Reading a nanobody interface on a RelE/StbE-family toxin, one variant at a time

Target, a RelE/StbE-family mRNA interferase toxin from Spirochaetota: MTVKKYKINIYPSAEKDLLEIKEYFVNKLKTSPNNLFQKFYDSLDLLEFNPTIHSLVKDTYLNQLGYRMYPIDNFLVFYVIVNDEIQIHRFLYGKRDYLLIL
Starting binder, a nanobody (VHH): QVQLVESGGGLVQAGGSLRLSCAASESISSFRSIGWFRQAPGPEREFVATIIILVDSTYYRNSVKGRFTISRDNAKNTVYLQMNNMKPEDTAVYYCAAAKETGIPTEDDYDYWGQGTQVTVSS

In silico complex, binder last:
Amino acid sequence: MTVKKYKINIYPSAEKDLLEIKEYFVNKLKTSPNNLFQKFYDSLDLLEFNPTIHSLVKDTYLNQLGYRMYPIDNFLVFYVIVNDEIQIHRFLYGKRDYLLIL
Amino acid sequence: QVQLVESGGGLVQAGGSLRLSCAASESISSFRSIGWFRQAPGPEREFVATIIILVDSTYYRNSVKGRFTISRDNAKNTVYLQMNNMKPEDTAVYYCAAAKETGIPTEDDYDYWGQGTQVTVSS
């Protein structure tokens, strides 16, 4: 059993993604993104102690960069592990071509 | 220097309600997150609830979801924790805490802390 706790670092790119999602829910869907964001923040608690729980992205380039991804509802979280830090790079609607955006 | 001052603690019977206030010495909008932690006798502080300022969203410890509500009044530079249907397990010193660098609800990332206010829930 590992007790190592990794530091979570939400990158500015992922913060921008969160803001865009909030604006979409509030302005277009007329509903709150709080349930989605609750799930997102809950997922970070799990990563702190299990950073490799999610698979590496299958694309060769992103794989070699160490990108891992996992779904939350219709969205995908993209992160890398660098030393003792988990870097959250993007939080994207799952039907977007993330190879063009990353 | 950022100062956070809690108030509203006290004794309440199980099933009762209590509202905590945290007055900040500067605008709530200047933080990345601001919220509440608690410490019962013995173990480490545990996260309770926070407001994530960038996206104006709230995040809760699972054991308090549906019972506790965090809110803010920007004009008063104050954050509130409404605690309903309280249980003896909620007995703790409650701390207001704020972060300027990150919005993650992890104790290590909160730089500013109040002195704490005691909440006791009798059975």

Every structure and every outcome below is computed, not measured; the verdicts come from a predicted interface score. Nobody knows from this whether any of these designs really binds. Numbering simply runs along each chain as shown, so it isn't a standard antibody scheme.

The site on the target is a patch built from two helices, a strand and a loop. One helix supplies E15, L18, L19 and K22, the other F37, Q38, Y41, D42, L44, D45 and E48. The strand brings K7, I8, N9 and I10, and the loop brings K5. So there are greasy and aromatic spots, with plenty of acid around them and a few lysines. In the starting model, the binder's R32 (CDR1) pairs with target E15, CDR2 lies over the helices, and I104 (CDR3) rests on target I8 and I10. Each variant below is built on the reference, meaning the best design up to that point.

The first variant is L54Y + P105T + T106N. According to the prediction, it makes the binder much better at holding the target, so it becomes the reference. In CDR2, L54 sat against target E15, and Y54 still does. In CDR3, P105 had no steady contact, while T105 hydrogen-bonds to target D45 and packs against it. N106, like T106 before it, has only slight contact, near K5 and E48. I104 gives up I8 and I10. A plausible reason for the gain is that a polar threonine suits acidic D45 better than proline does, but three edits came together and none can claim the credit.

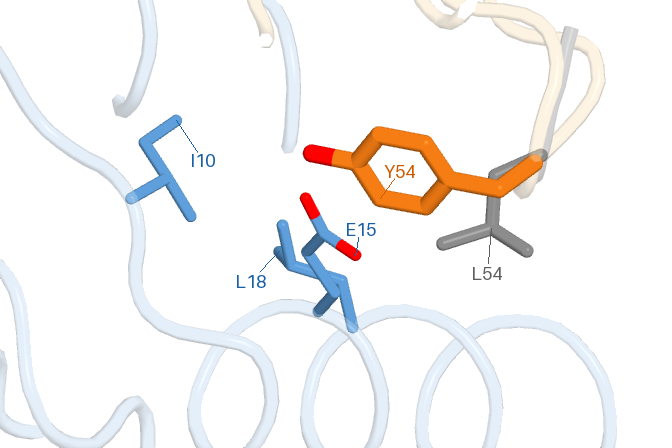
L54Y in close-up, with the old side chain gray, the new one orange and target residues I10, E15 and L18 blue. Here and below, any dashes link polar atoms that lie close in one sampled model; only those that persist from model to model count as bonds in the text.

Next is I52F, a single edit in CDR2. The short version: likely better binding, and F52 is carried forward. I52 packed against target Y41, and F52 does the same. Around it, R32 now hydrogen-bonds to the backbone of I10 and Y54 reaches L19, while V55 swaps F37 for E15. My inference is that a flat aromatic ring is a better partner for the tyrosine than a branched aliphatic chain.

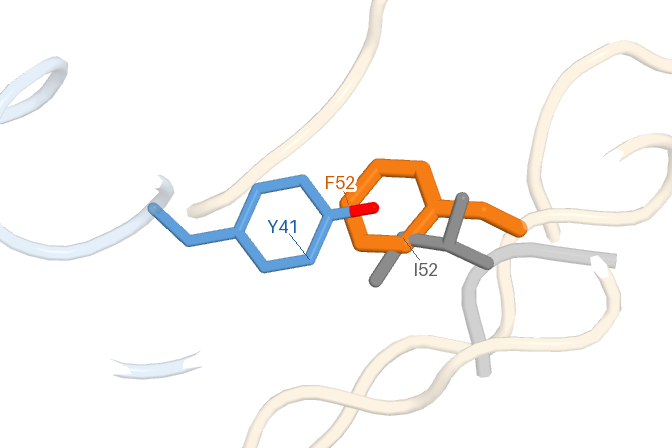
I52F in close-up, beside target Y41.

Now T58G + T105F + N106W. This variant is likely, relative to the reference, detrimental to binding the target, so the reference stays. T58 had a backbone hydrogen bond to target Q38, and G58 has no steady contact. F105 packs on L44, D45 and E48 but loses the hydrogen bond to D45. W106 packs on K5 and F49 and hydrogen-bonds to E48. There is more surface touching here, yet the prediction drops. Perhaps a greasy phenylalanine is a poor match for two acids, though the three edits can't be separated.

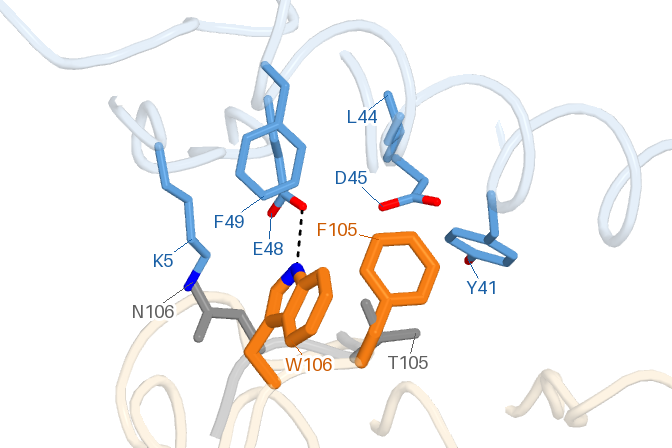
T105F and N106W in close-up, with target residues K5, Y41, L44, D45, E48 and F49.

The next variant is F52I + D56G + N106V. Bottom line: much poorer predicted binding, and the reference is kept. In the reference, F52 packs on target Y41, D56 holds K22 through a salt bridge and a backbone hydrogen bond, and N106 packs on K5. For the variant, the model can't settle on how the binder sits, so there are no new contacts to trust. Losing the aromatic ring at 52 may be part of it, since that ring helped when it arrived alone.

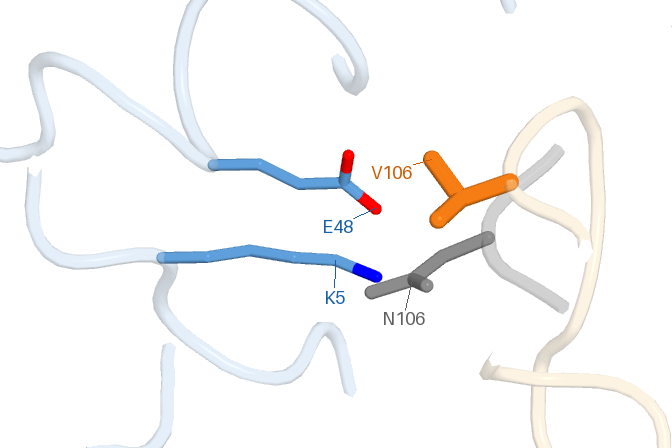
N106V in close-up, near target K5 and E48.

Y54D is a single edit in CDR2. Under it, the predicted affinity of this binder moves sharply downward, and Y54 stays in the reference. Y54 packed on target E15 and L19. D54 instead puts a negative charge close to E15, which is also negative. Repulsion between the two is the likely reason, along with the loss of packing.

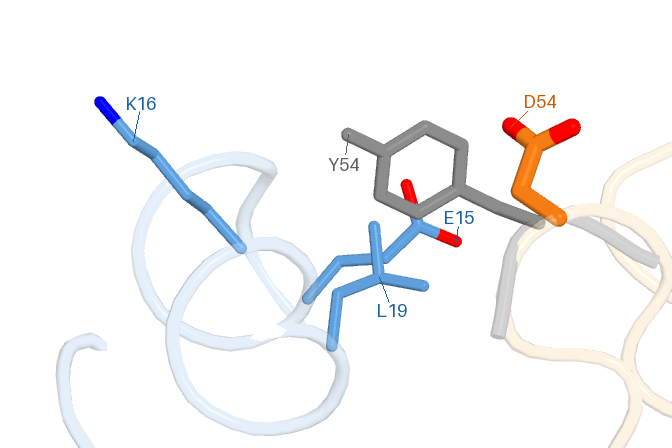
Y54D in close-up, with target residues E15, K16 and L19.

Then Y59R + E101L. According to the prediction, this pair makes the binder worse at holding the target, and it is not carried forward. At the end of CDR2, Y59 packed on target Q38, Y41 and D42 and hydrogen-bonded to D42. R59 keeps Q38 and Y41 and forms salt bridges with D42 and D45, which looks good on paper. In CDR3, though, E101 gives up its salt bridge with K7, and L101 merely packs on K7 and N9. That lost charge pairing may outweigh the new ones, but the two edits weren't tested apart.

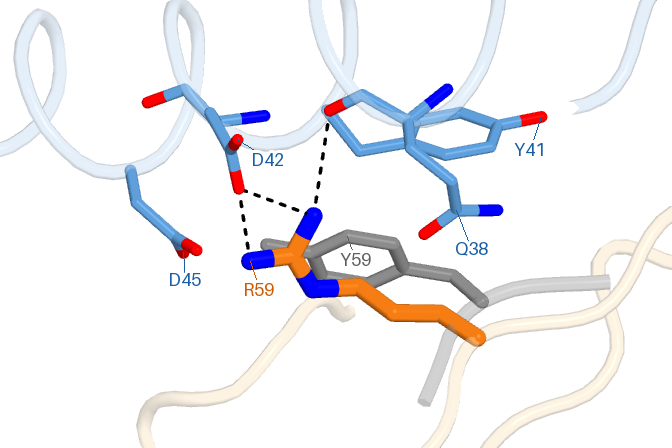
Y59R in close-up, with target residues Q38, Y41, D42 and D45.

R32W + Y54H touches CDR1 and CDR2. The short version: likely worse binding, so R32 and Y54 remain. R32 had a salt bridge with target E15 and a side-chain hydrogen bond to the backbone of I10. W32 packs on I10 and keeps only a hydrogen bond to E15. H54 has just slight contact with E15 and L19, where Y54 packed on both. The likely cost is a lost positive charge opposite E15, weaker packing at 54, or both.

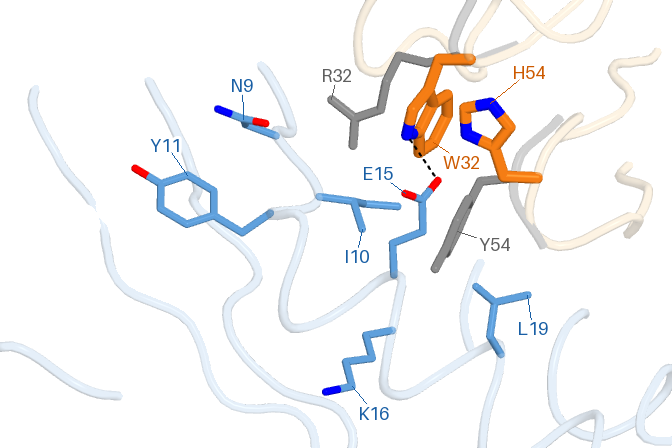
R32W and Y54H in close-up, with target residues N9, I10, Y11, E15, K16 and L19.

Y54N + T105D + N106P comes next. It is likely, relative to the reference, strongly detrimental to binding the target, and the reference doesn't change. Y54 was packing on target E15 and L19, T105 was bonded to D45, and N106 lay on K5. The model gives no dependable placement for this variant, so its contacts can't be read. One reasonable suspicion is D105, which would bring an acid to a spot where the target already has D45.

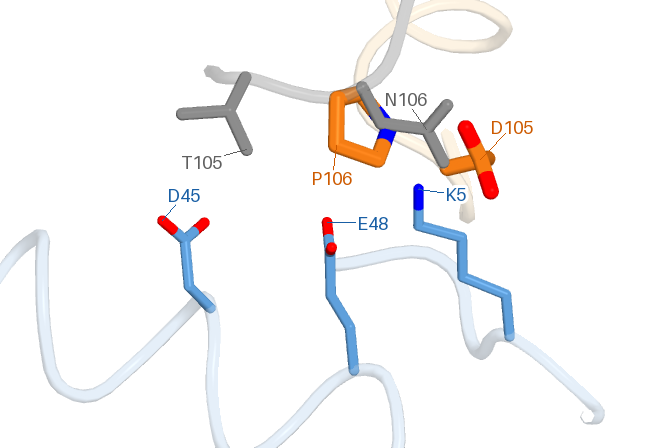
T105D and N106P laid onto the earlier design's pose, with target residues K5, D45 and E48.

D56T is a single edit in CDR2. Bottom line: predicted binding is about unaffected, and D56 stays in the reference. D56 had a salt bridge with target K22 plus a backbone hydrogen bond to it. T56 loses the salt bridge and keeps the backbone bond. The inference is that this charge pair adds little overall.

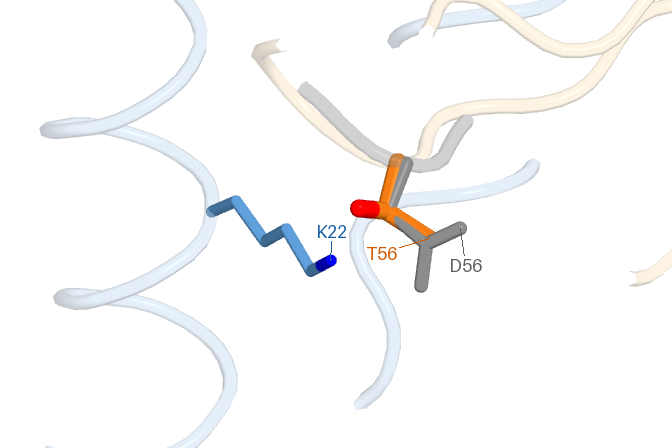
D56T in close-up, next to target K22.

F52L + T58N + T102R follows. Under it, the predicted affinity moves far downward, and the reference holds. The whole binder shifts on the target. L52 still packs on Y41, but N58 loses the backbone bond to Q38. In CDR3, T102 packed on I8 and I10 and hydrogen-bonded to the backbone of I10, whereas R102 packs only on N9. A long, charged arginine is probably a poor fit for a place lined by two isoleucines, though the other edits may contribute.

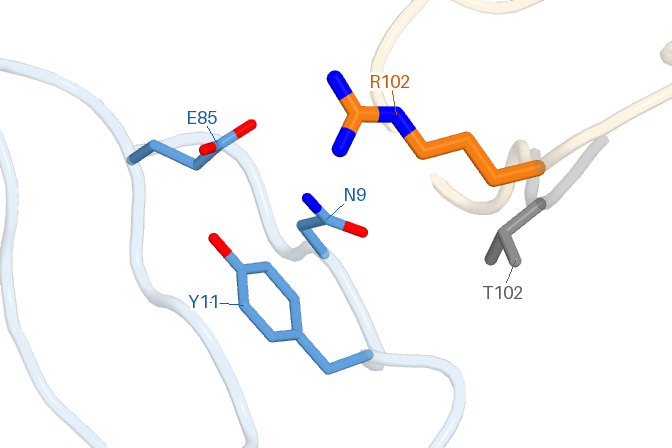
T102R in close-up, the old binder laid onto the new pose, with target residues N9, Y11 and E85.

D109I is a single edit in CDR3. According to the prediction, it makes the binder worse at holding the target, so D109 is kept. D109 formed a salt bridge with target K7, although it also sat near the like-charged E48. I109 packs on K7 and escapes E48, but the salt bridge is gone. Since this edit stood alone, the lost pairing with K7 is the likeliest reason.

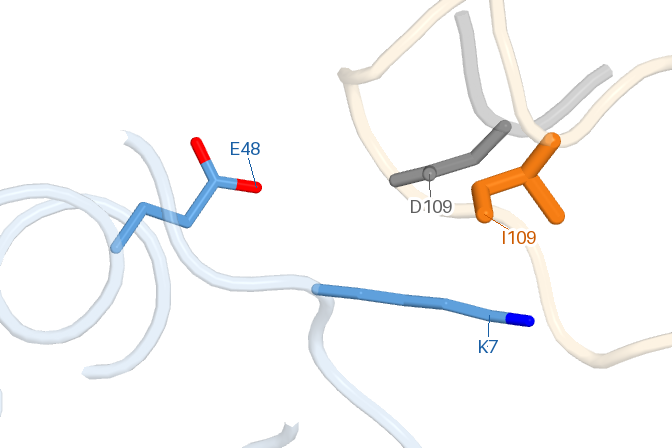
D109I in close-up, with target residues K7 and E48.

The next variant is R32K + S57Y + N106E. The short version: likely worse binding, and none of the three is carried forward. K32 keeps the salt bridge with target E15 but not the hydrogen bond to the backbone of I10. S57 packed on F37 and hydrogen-bonded to Y41; the larger Y57 packs on N34, F37 and Y41 and bonds to the backbone of N34 and Q38. E106 gains a salt bridge with K5 but sits close to D45 and E48. That crowding of negative charge may be what hurts, though the contacts alone don't settle it.

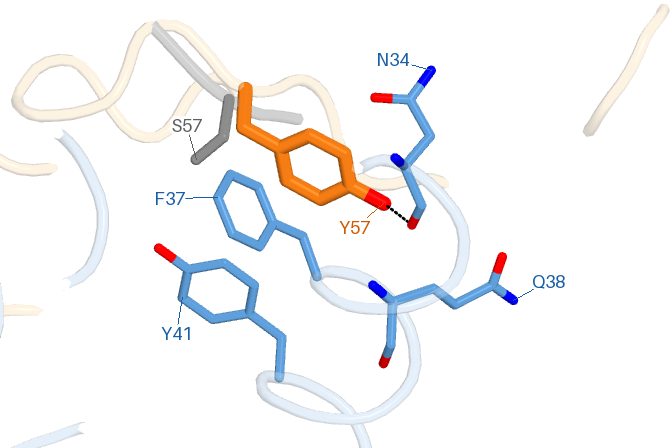
S57Y in close-up, with target residues N34, F37, Q38 and Y41.

D56S + S57R + T102E spans CDR2 and CDR3. It is likely, relative to the reference, strongly detrimental to binding the target, and the reference stays put. D56 held K22, S57 touched F37 and Y41, and T102 sat on I8 and I10. No trustworthy placement comes out for the variant, so what replaces those contacts is unknown. A charged glutamate beside the isoleucines is one plausible problem.

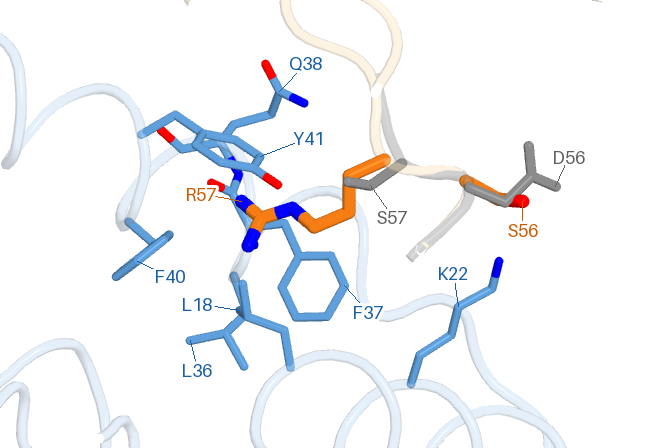
S57R and D56S laid onto the earlier design's pose, with target residues L18, K22, L36, F37, Q38, F40 and Y41.

S33Q + I104L pairs CDR1 with CDR3. Bottom line: improved predicted binding, and both edits enter the reference. Position 33 has no steady target contact before or after. I104 packed on L44 alone, while L104 packs on I8, Y41, L44 and D45. T102 also gains a hydrogen bond to E15. The wider greasy contact at 104 is the natural explanation, but S33Q wasn't tested separately.

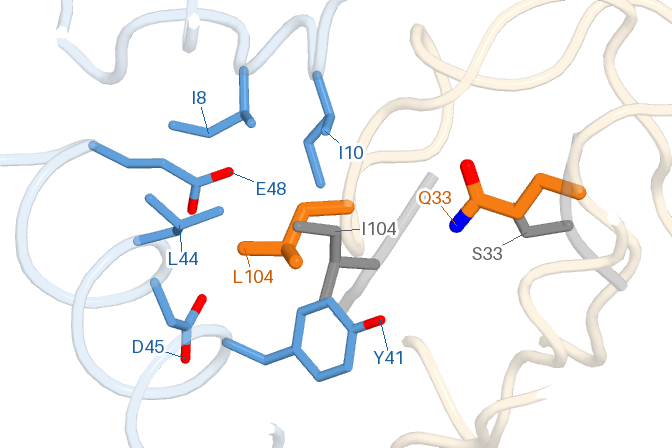
I104L and S33Q in close-up, with target residues I8, I10, Y41, L44, D45 and E48.

Y54L is a single edit in CDR2. Under it, the predicted affinity barely moves, if at all, and Y54 stays. L54 packs on target E15 and L19 just as Y54 did. N106 loses its hydrogen bonds to K5 and E48 along the way, with no visible penalty. It seems that greasy bulk is enough at 54, with no need for an aromatic ring.

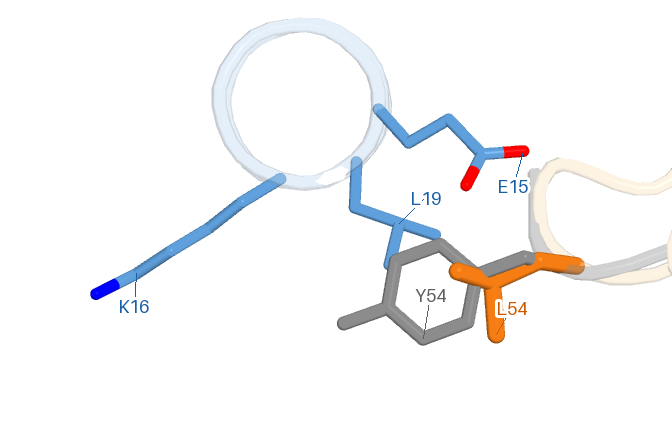
Y54L in close-up, with target residues E15, K16 and L19.

D56G, also alone in CDR2, is the last variant. According to the prediction, it makes the binder no better or worse at holding the target, so D56 is retained. D56 had its salt bridge and backbone hydrogen bond to K22, and G56 has only slight contact there. As with D56T, the pairing with K22 appears to be dispensable.

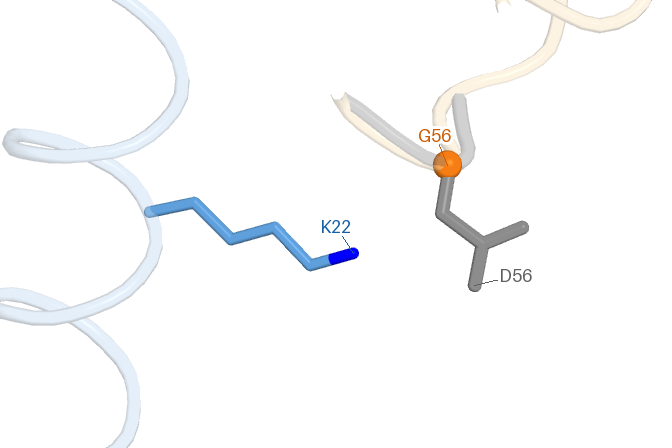
D56G in close-up, next to target K22.

The best design is therefore the start plus S33Q, I52F, L54Y, I104L, P105T and T106N, predicted to bind far better than the start.

Final binder: QVQLVESGGGLVQAGGSLRLSCAASESISSFRQIGWFRQAPGPEREFVATIFIYVDSTYYRNSVKGRFTISRDNAKNTVYLQMNNMKPEDTAVYYCAAAKETGLTNEDDYDYWGQGTQVTVSS

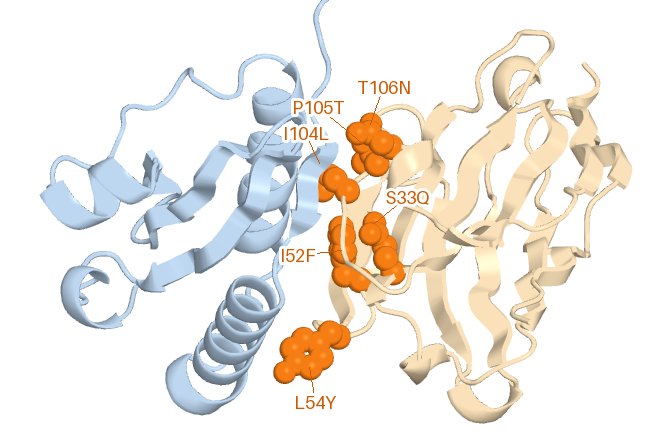
The whole final complex, with the target pale blue, the binder pale orange and the side chains that differ from the start as orange spheres.

So what does this target want? The predictions favor an aromatic side chain at 52 against target Y41: phenylalanine gained on its own, and both variants that removed it fell far behind, though in company. At 54 they favor something bulky and uncharged over E15 and L19. Tyrosine and leucine do equally well, and aspartate is clearly bad.

At 104, leucine looks like the better greasy plug among I8, Y41 and L44, with the caveat about S33Q. At 102, keep the small, polar threonine by I8 and I10; both variants with a charged residue there did much worse, never in isolation. At 105, threonine suits D45, while phenylalanine and aspartate appeared only in losing combinations. Arginine at 32, facing E15, is also worth keeping, since the variants with tryptophan or lysine there fell back.

D109 is worth keeping too, although its salt bridge with K7 is absent from the final model, so the reason is less sure than the result. Position 56 is the tolerant one: threonine and glycine each cost nothing alone. Above all, avoid adding negative charge near E15, D45 and E48, and don't assume that more contacts, or even new salt bridges, mean a better predicted binder.